# Substitutions in a nanobody against a PTS subunit IIA

The target is subunit IIA of a PTS lactose/cellobiose transporter from Collinsella, or possibly one domain of it. The site considered here lies on its helices and mixes hydrophobic, small polar and acidic side chains.

Target sequence: MSEIKQEAIDQFEMTCFSIVAQVGSARSCYLEAITCAENGDFEAARKLIDEGNVVFNAGHDAHMKLLQQEASGEELPFRIILLHAEDQLMSAEGFRILAERFITVYQRMGAST

Starting nanobody sequence: EVQLVESGGGLVQPGGSLRLSCAASGFTFSRKNMGWFRQAPGQEREFVALIFGILGPTDYSDSAKGRFTISRDNAKNTVYLQMNSLKPEDTGVYFCAAARIALGLRDPDKYDYWGQGTQVTVSS

All structures and binding outcomes here are computed predictions, and none comes from an assay. Numbering runs sequentially along each chain and follows no antibody scheme. Each variant is built on the current lead, the best design so far. Initially that is the starting nanobody, which cannot be placed reliably on the target.

## Arginine 106 to lysine

After arginine 106 changes to lysine in CDR3, the binder is predicted to lose affinity. Neither version has a dependable binding position, so contacts cannot explain the loss. Arg106 stays.

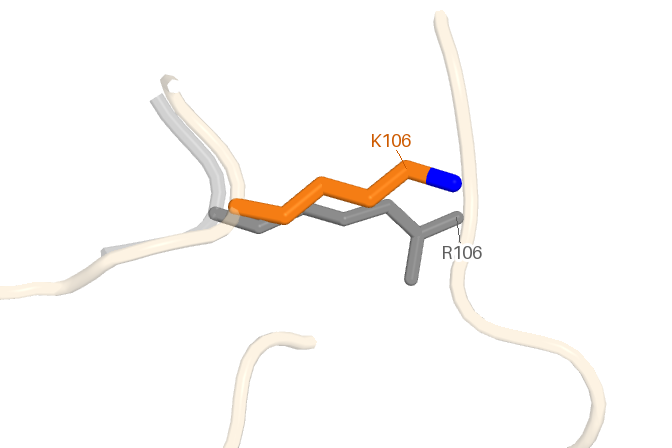
Arginine 106 to lysine, with the old side chain gray and the new one orange; target residues, blue in close-ups, are too distant to appear. The close-ups each come from a single predicted structure, whose polar contacts are dashed; the text goes by what most predictions agree on, which may be fewer bonds.

## Arginine 31 to phenylalanine

Changing arginine 31 to phenylalanine in CDR1 lowers predicted affinity. An aromatic ring replaces a positive charge, but both complexes are too uncertain to show why that matters. The starting design remains the current lead.

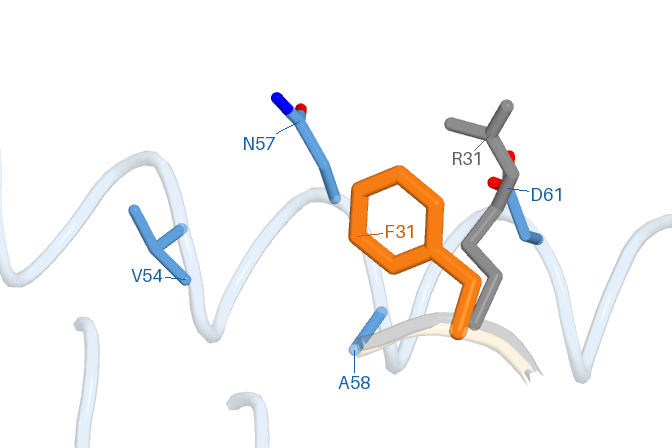
Arginine 31 to phenylalanine near target Val54, Asn57, Ala58 and Asp61, with the old binder overlaid on the new pose.

## Isoleucine 54 to phenylalanine and arginine 100 to leucine

Set against the current lead, the variant with isoleucine 54 to phenylalanine and arginine 100 to leucine shows superior predicted binding. The nanobody now takes a defined position, with Phe54 in CDR2 lying on target Ala21, Gly24 and Ser25, and Leu100 in CDR3 against target Val55. The small helix residues plausibly leave room for a ring, while valine offers leucine a nonpolar partner. Neither substitution can be credited alone, and both carry forward.

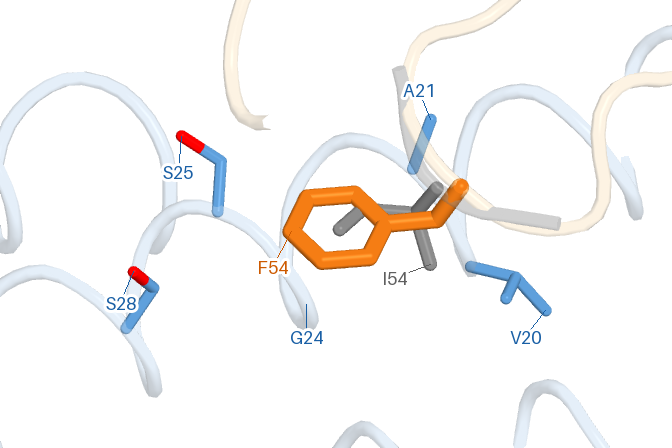
Isoleucine 54 to phenylalanine beside target Val20, Ala21, Gly24, Ser25 and Ser28.

## Alanine 102 to arginine

For the binder carrying alanine 102 to arginine, predicted association is strongly disfavored. Ala102 in CDR3 nestles against target Ser18 and Gln22, and its backbone hydrogen-bonds to Gln22. With arginine the binding position becomes uncertain, suggesting that a long, charged side chain does not fit so near the helix. Ala102 stays.

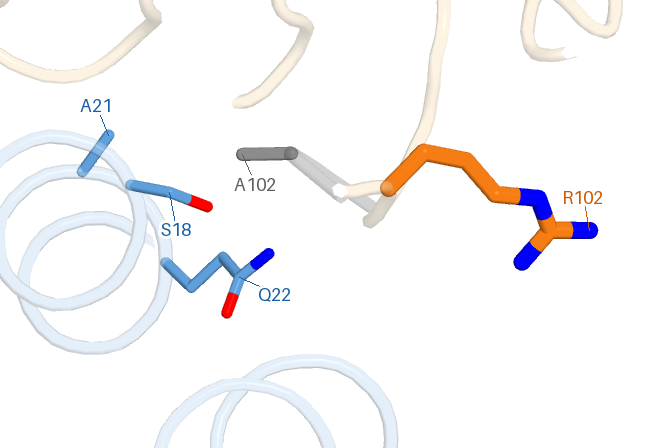
Alanine 102 to arginine beside target Ser18, Ala21 and Gln22.

## Phenylalanine 54 to leucine and leucine 103 to isoleucine

After phenylalanine 54 changes to leucine and leucine 103 to isoleucine, expected affinity is about level with the current lead. Leu54 keeps target Gly24 and Ser25 but loses Ala21. Leu103 rests on target Ala58 and Ala62, whereas Ile103 only grazes Ser18, Gln22 and Ala62. Binder Ile101 gains contact with target Val55, perhaps compensating. Neither substitution is kept.

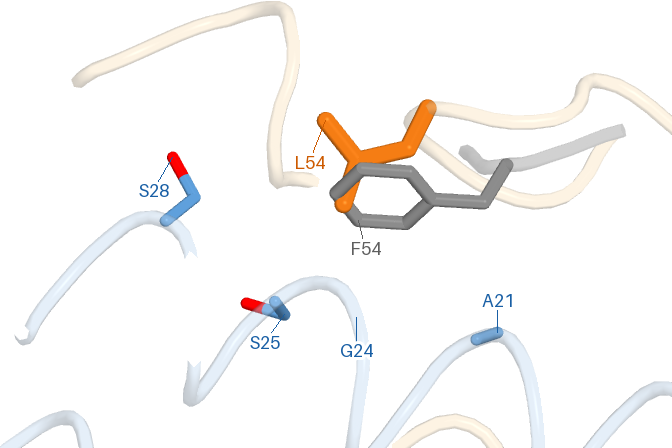
Phenylalanine 54 to leucine beside target Ala21, Gly24, Ser25 and Ser28.

## Arginine 31 to tyrosine and alanine 102 to tyrosine

Changing arginine 31 to tyrosine and alanine 102 to tyrosine sharply lowers predicted affinity. Arg31 lies along target Ser25, Ser28 and Cys29, hydrogen-bonds to Ser28, and forms salt bridges with Glu32 and Glu51. The variant has no reliable placement and is dropped. Lost charge at 31, crowding of target Ser18 and Gln22 by Tyr102, or both could be responsible.

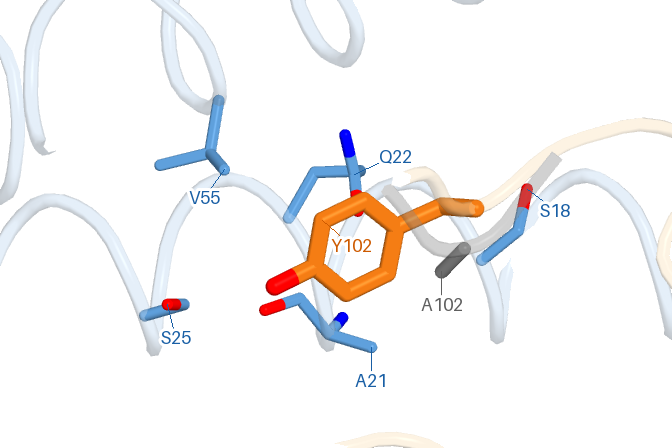
Alanine 102 to tyrosine, overlaid on the earlier pose, near target Ser18, Ala21, Gln22, Ser25 and Val55.

## Leucine 100 to glycine

Compared with the current lead, the leucine 100 to glycine variant is far inferior in modelled binding. Glycine removes the side chain that meets target Val55, and the complex is no longer well defined. Lost hydrophobic contact and a looser CDR3 are both plausible causes. Leu100 stays.

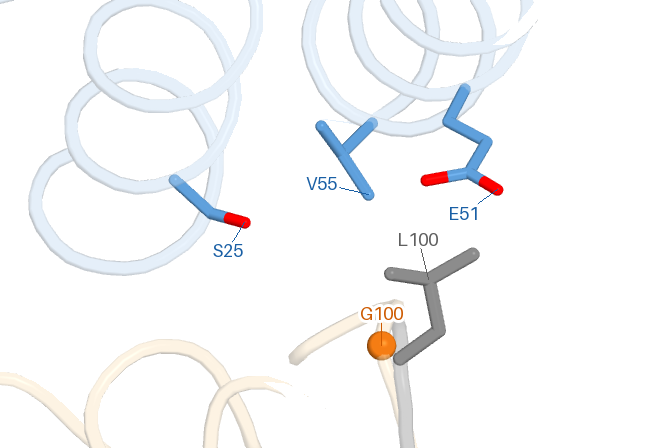
Leucine 100 to glycine beside target Ser25, Glu51 and Val55.

## Proline 57 to phenylalanine

For the binder carrying proline 57 to phenylalanine, predicted association is favored over the current lead. Pro57 in CDR2 contacts target Phe17, while Phe57 also reaches Ile81, probably covering more of this hydrophobic patch. Elsewhere, binder Ile101 gains target Val55, although binder Phe54 and Leu103 lose target Ala21 and Ala62, respectively. Phe57 carries forward.

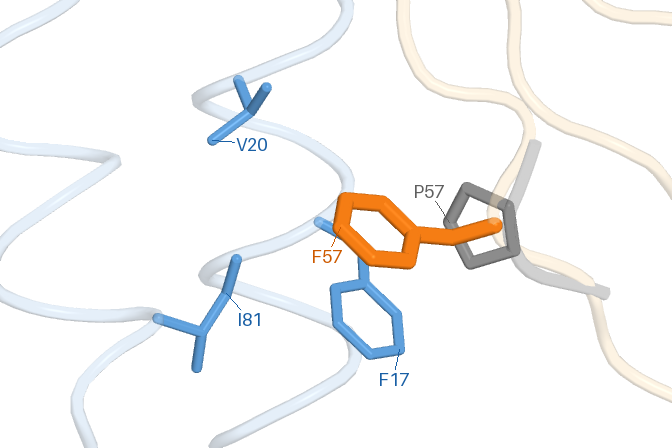
Proline 57 to phenylalanine beside target Phe17, Val20 and Ile81.

## Asparagine 33 to proline and phenylalanine 57 to leucine

After asparagine 33 changes to proline and phenylalanine 57 to leucine, the binder shows a large predicted loss in affinity. In the current lead, Asn33 only brushes target Ala21 and Gln22, while Phe57 covers target Phe17 and Ile81. The variant cannot be positioned with confidence and is discarded. Proline may distort CDR1, or leucine may fill the patch poorly.

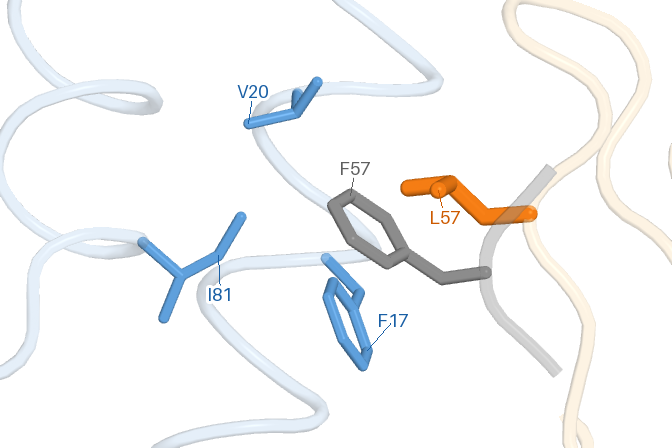
Phenylalanine 57 to leucine beside target Phe17, Val20 and Ile81.

## Isoleucine 101 to histidine

Changing isoleucine 101 to histidine lowers computed affinity. Ile101 sits against target Val55 and Ala58, whereas His101 merely skims Gln22. Neighboring binder Leu100 also loses target Val55. A polar ring seems ill suited to this aliphatic surface, and Ile101 stays.

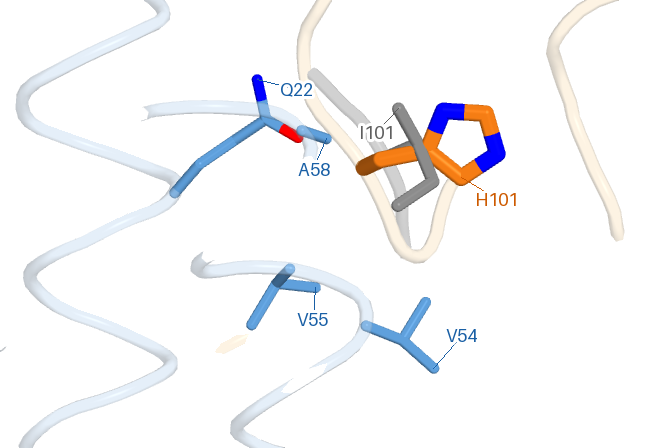
Isoleucine 101 to histidine beside target Gln22, Val54, Val55 and Ala58.

## Leucine 55 to glycine

Set against the current lead, the leucine 55 to glycine variant has superior predicted binding. Binder Leu55 leans on target Val20, which glycine hardly reaches, but binder Leu103 gains contact with target Ser18, Ala58 and Ala62. Less bulk or more backbone freedom in CDR2 may let CDR3 seat more closely. Gly55 carries forward.

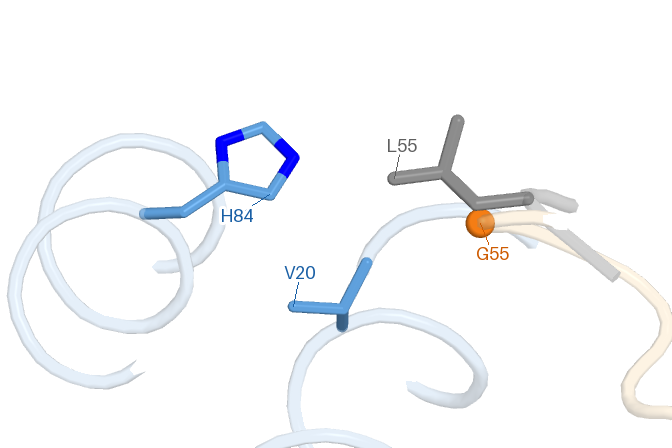
Leucine 55 to glycine beside target Val20 and His84.

## Arginine 31 to lysine

For the binder carrying arginine 31 to lysine, modelled association is disfavored. Lysine keeps contact with target Ser28 and Cys29 and the salt bridge to Glu32. It loses the Ser25 contact, the Ser28 hydrogen bond and the Glu51 salt bridge, although binder Phe54 regains target Ala21. Charge alone appears insufficient, since arginine's broad guanidinium group can engage more partners at once. Arg31 stays.

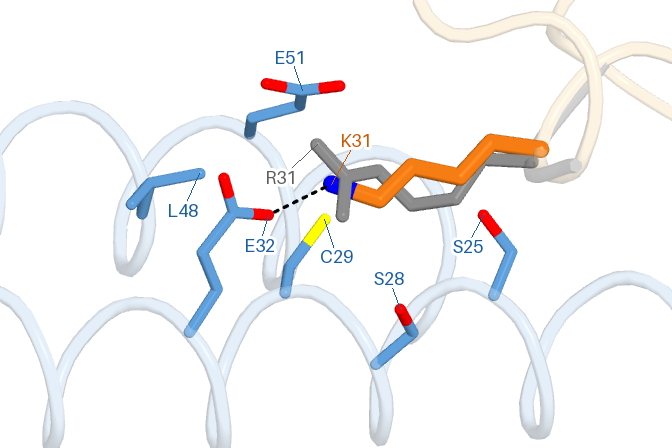
Arginine 31 to lysine beside target Ser25, Ser28, Cys29, Glu32, Leu48 and Glu51.

## Phenylalanine 57 to methionine and isoleucine 101 to threonine

After phenylalanine 57 changes to methionine and isoleucine 101 to threonine, affinity is predicted to fall. Phe57 now spans target Phe17, Val20 and Ile81, of which methionine keeps only Phe17. Thr101 trades target Val55 and Ala58 for a faint contact with Gln22. Binder Ala102 loses its backbone hydrogen bond to target Ser18, and Leu103 loses target Ala58, though Phe54 gains target Ala21. Either substitution could account for the loss, and neither is kept.

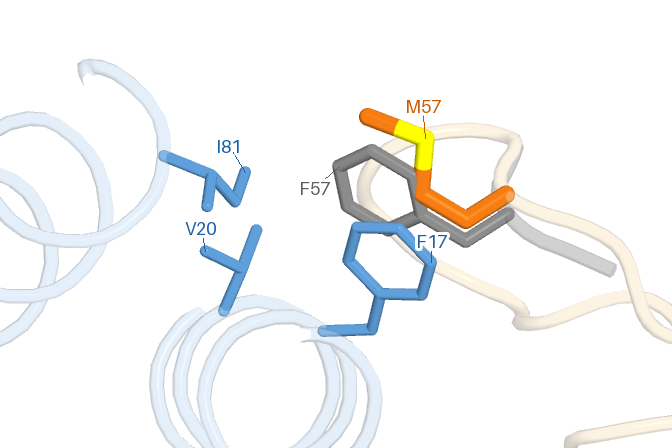
Phenylalanine 57 to methionine beside target Phe17, Val20 and Ile81.

## Lysine 32 to arginine

Changing lysine 32 to arginine leaves predicted affinity about unchanged. Binder Lys32 scarcely meets target Glu51, while Arg32 forms a salt bridge with it. The bridge may add little because binder Arg31 already pairs with that glutamate. Lys32 stays.

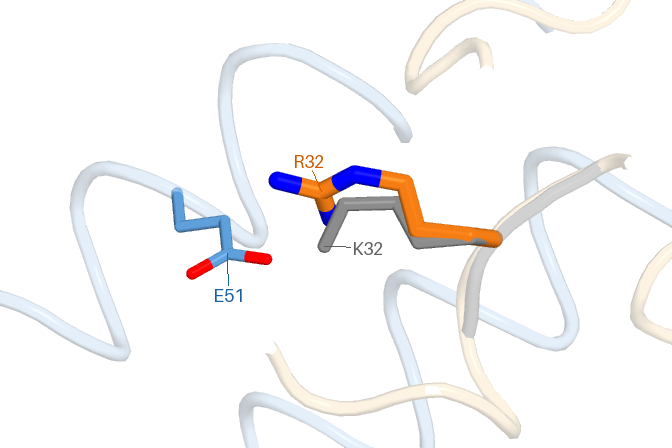
Lysine 32 to arginine beside target Glu51.

## Isoleucine 101 to valine and alanine 102 to valine

Compared with the current lead, the variant with isoleucine 101 to valine and alanine 102 to valine is far inferior in predicted binding. Val101 loses target Val55 and Ala58 and finds no stable partner. Val102 still contacts target Ser18 and Gln22, but its backbone no longer hydrogen-bonds to either. The nanobody shifts, pulling Phe57 from target Val20 and Ile81, and Asp59 from target Met14. Shorter reach at 101 or branching at 102 could be the cause, and the pair is dropped.

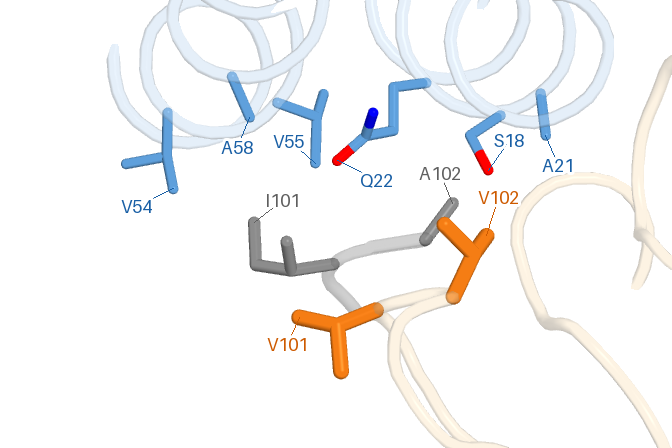
Isoleucine 101 to valine and alanine 102 to valine beside target Ser18, Ala21, Gln22, Val54, Val55 and Ala58.

## Asparagine 33 to glycine and phenylalanine 57 to histidine

For the binder carrying asparagine 33 to glycine and phenylalanine 57 to histidine, computed association is disfavored. Gly33 gives up light contact with target Ala21 and Gln22. His57 keeps target Phe17 and adds Met14 but leaves Val20 and Ile81, and binder Ala102 no longer packs against target Ser18. Histidine's polarity or glycine's flexibility may be responsible. Neither is kept.

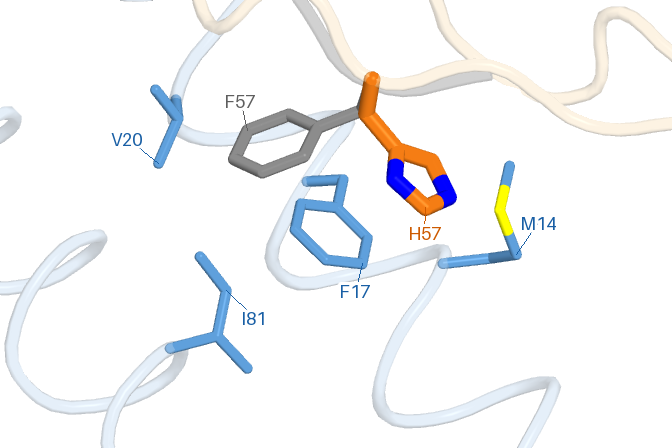
Phenylalanine 57 to histidine beside target Met14, Phe17, Val20 and Ile81.

## Aspartate 59 to tyrosine and leucine 100 to asparagine

After aspartate 59 changes to tyrosine and leucine 100 to asparagine, the binder is expected to lose affinity. Position 59 contacts target Met14 either way. Asn100 replaces firm contact with target Val55 by glancing ones with Val55 and Gln22, and binder Ile101 loses Val55. Binder Phe54 gains target Ala21 and Arg106 hydrogen-bonds to target Gln11. Weaker packing around Val55 may outweigh those gains, though neither substitution is isolated. Both are dropped.

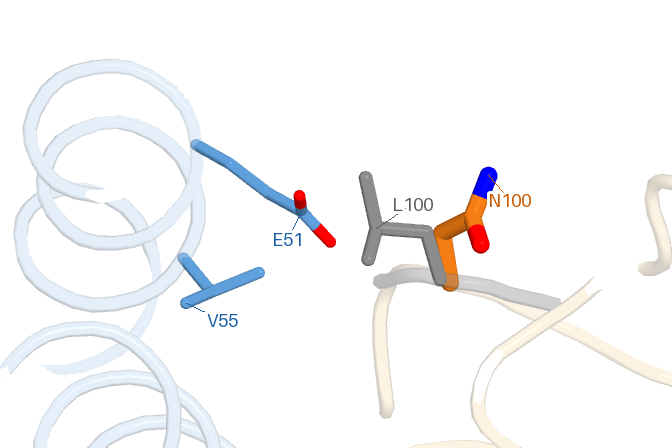
Leucine 100 to asparagine beside target Glu51 and Val55.

## The resulting design

The best design combines isoleucine 54 to phenylalanine, leucine 55 to glycine, proline 57 to phenylalanine and arginine 100 to leucine. It is predicted to bind far better than the start, with moderate confidence in its interface.

Final sequence: EVQLVESGGGLVQPGGSLRLSCAASGFTFSRKNMGWFRQAPGQEREFVALIFGFGGFTDYSDSAKGRFTISRDNAKNTVYLQMNSLKPEDTGVYFCAAALIALGLRDPDKYDYWGQGTQVTVSS

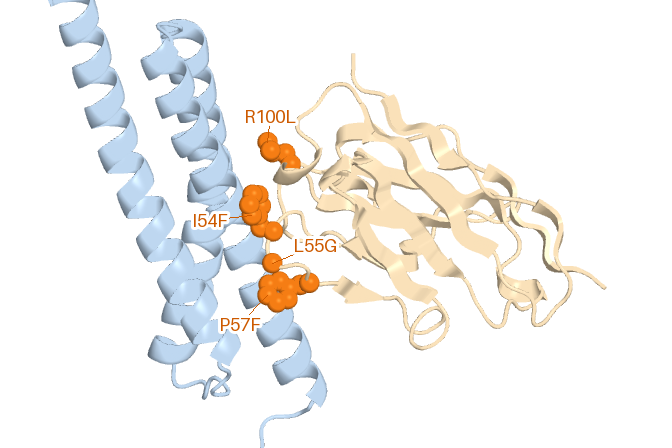
The final complex, with the target pale blue, the binder pale orange and side chains that differ from the start as orange spheres.

## What this target wants from a binder

The predictions favor a hydrophobic CDR3, with Leu100 and Ile101 around target Val55 and Ala58, and Leu103 against target Ser18, Ala58 and Ala62. Between them, a small Ala102 appears to let the backbone hydrogen-bond to target Ser18 and Gln22.

In CDR2 they favor Phe57 over target Phe17, Val20 and Ile81, and glycine rather than leucine at 55. Binder Phe54 covers target Gly24, Ser25 and Ser28, though leucine may also serve there. Binder Phe52, never varied, contacts target Met14, Phe17 and Ala21, and binder Asp59 also meets Met14. In CDR1 they favor Arg31, which bridges target Glu32 and Glu51.

The predictions argue against enlarging binder position 102, putting short or polar residues at 100 or 101, and replacing Arg31, even with lysine. Replacements for Phe57 also fare worse, although each comes with a second substitution.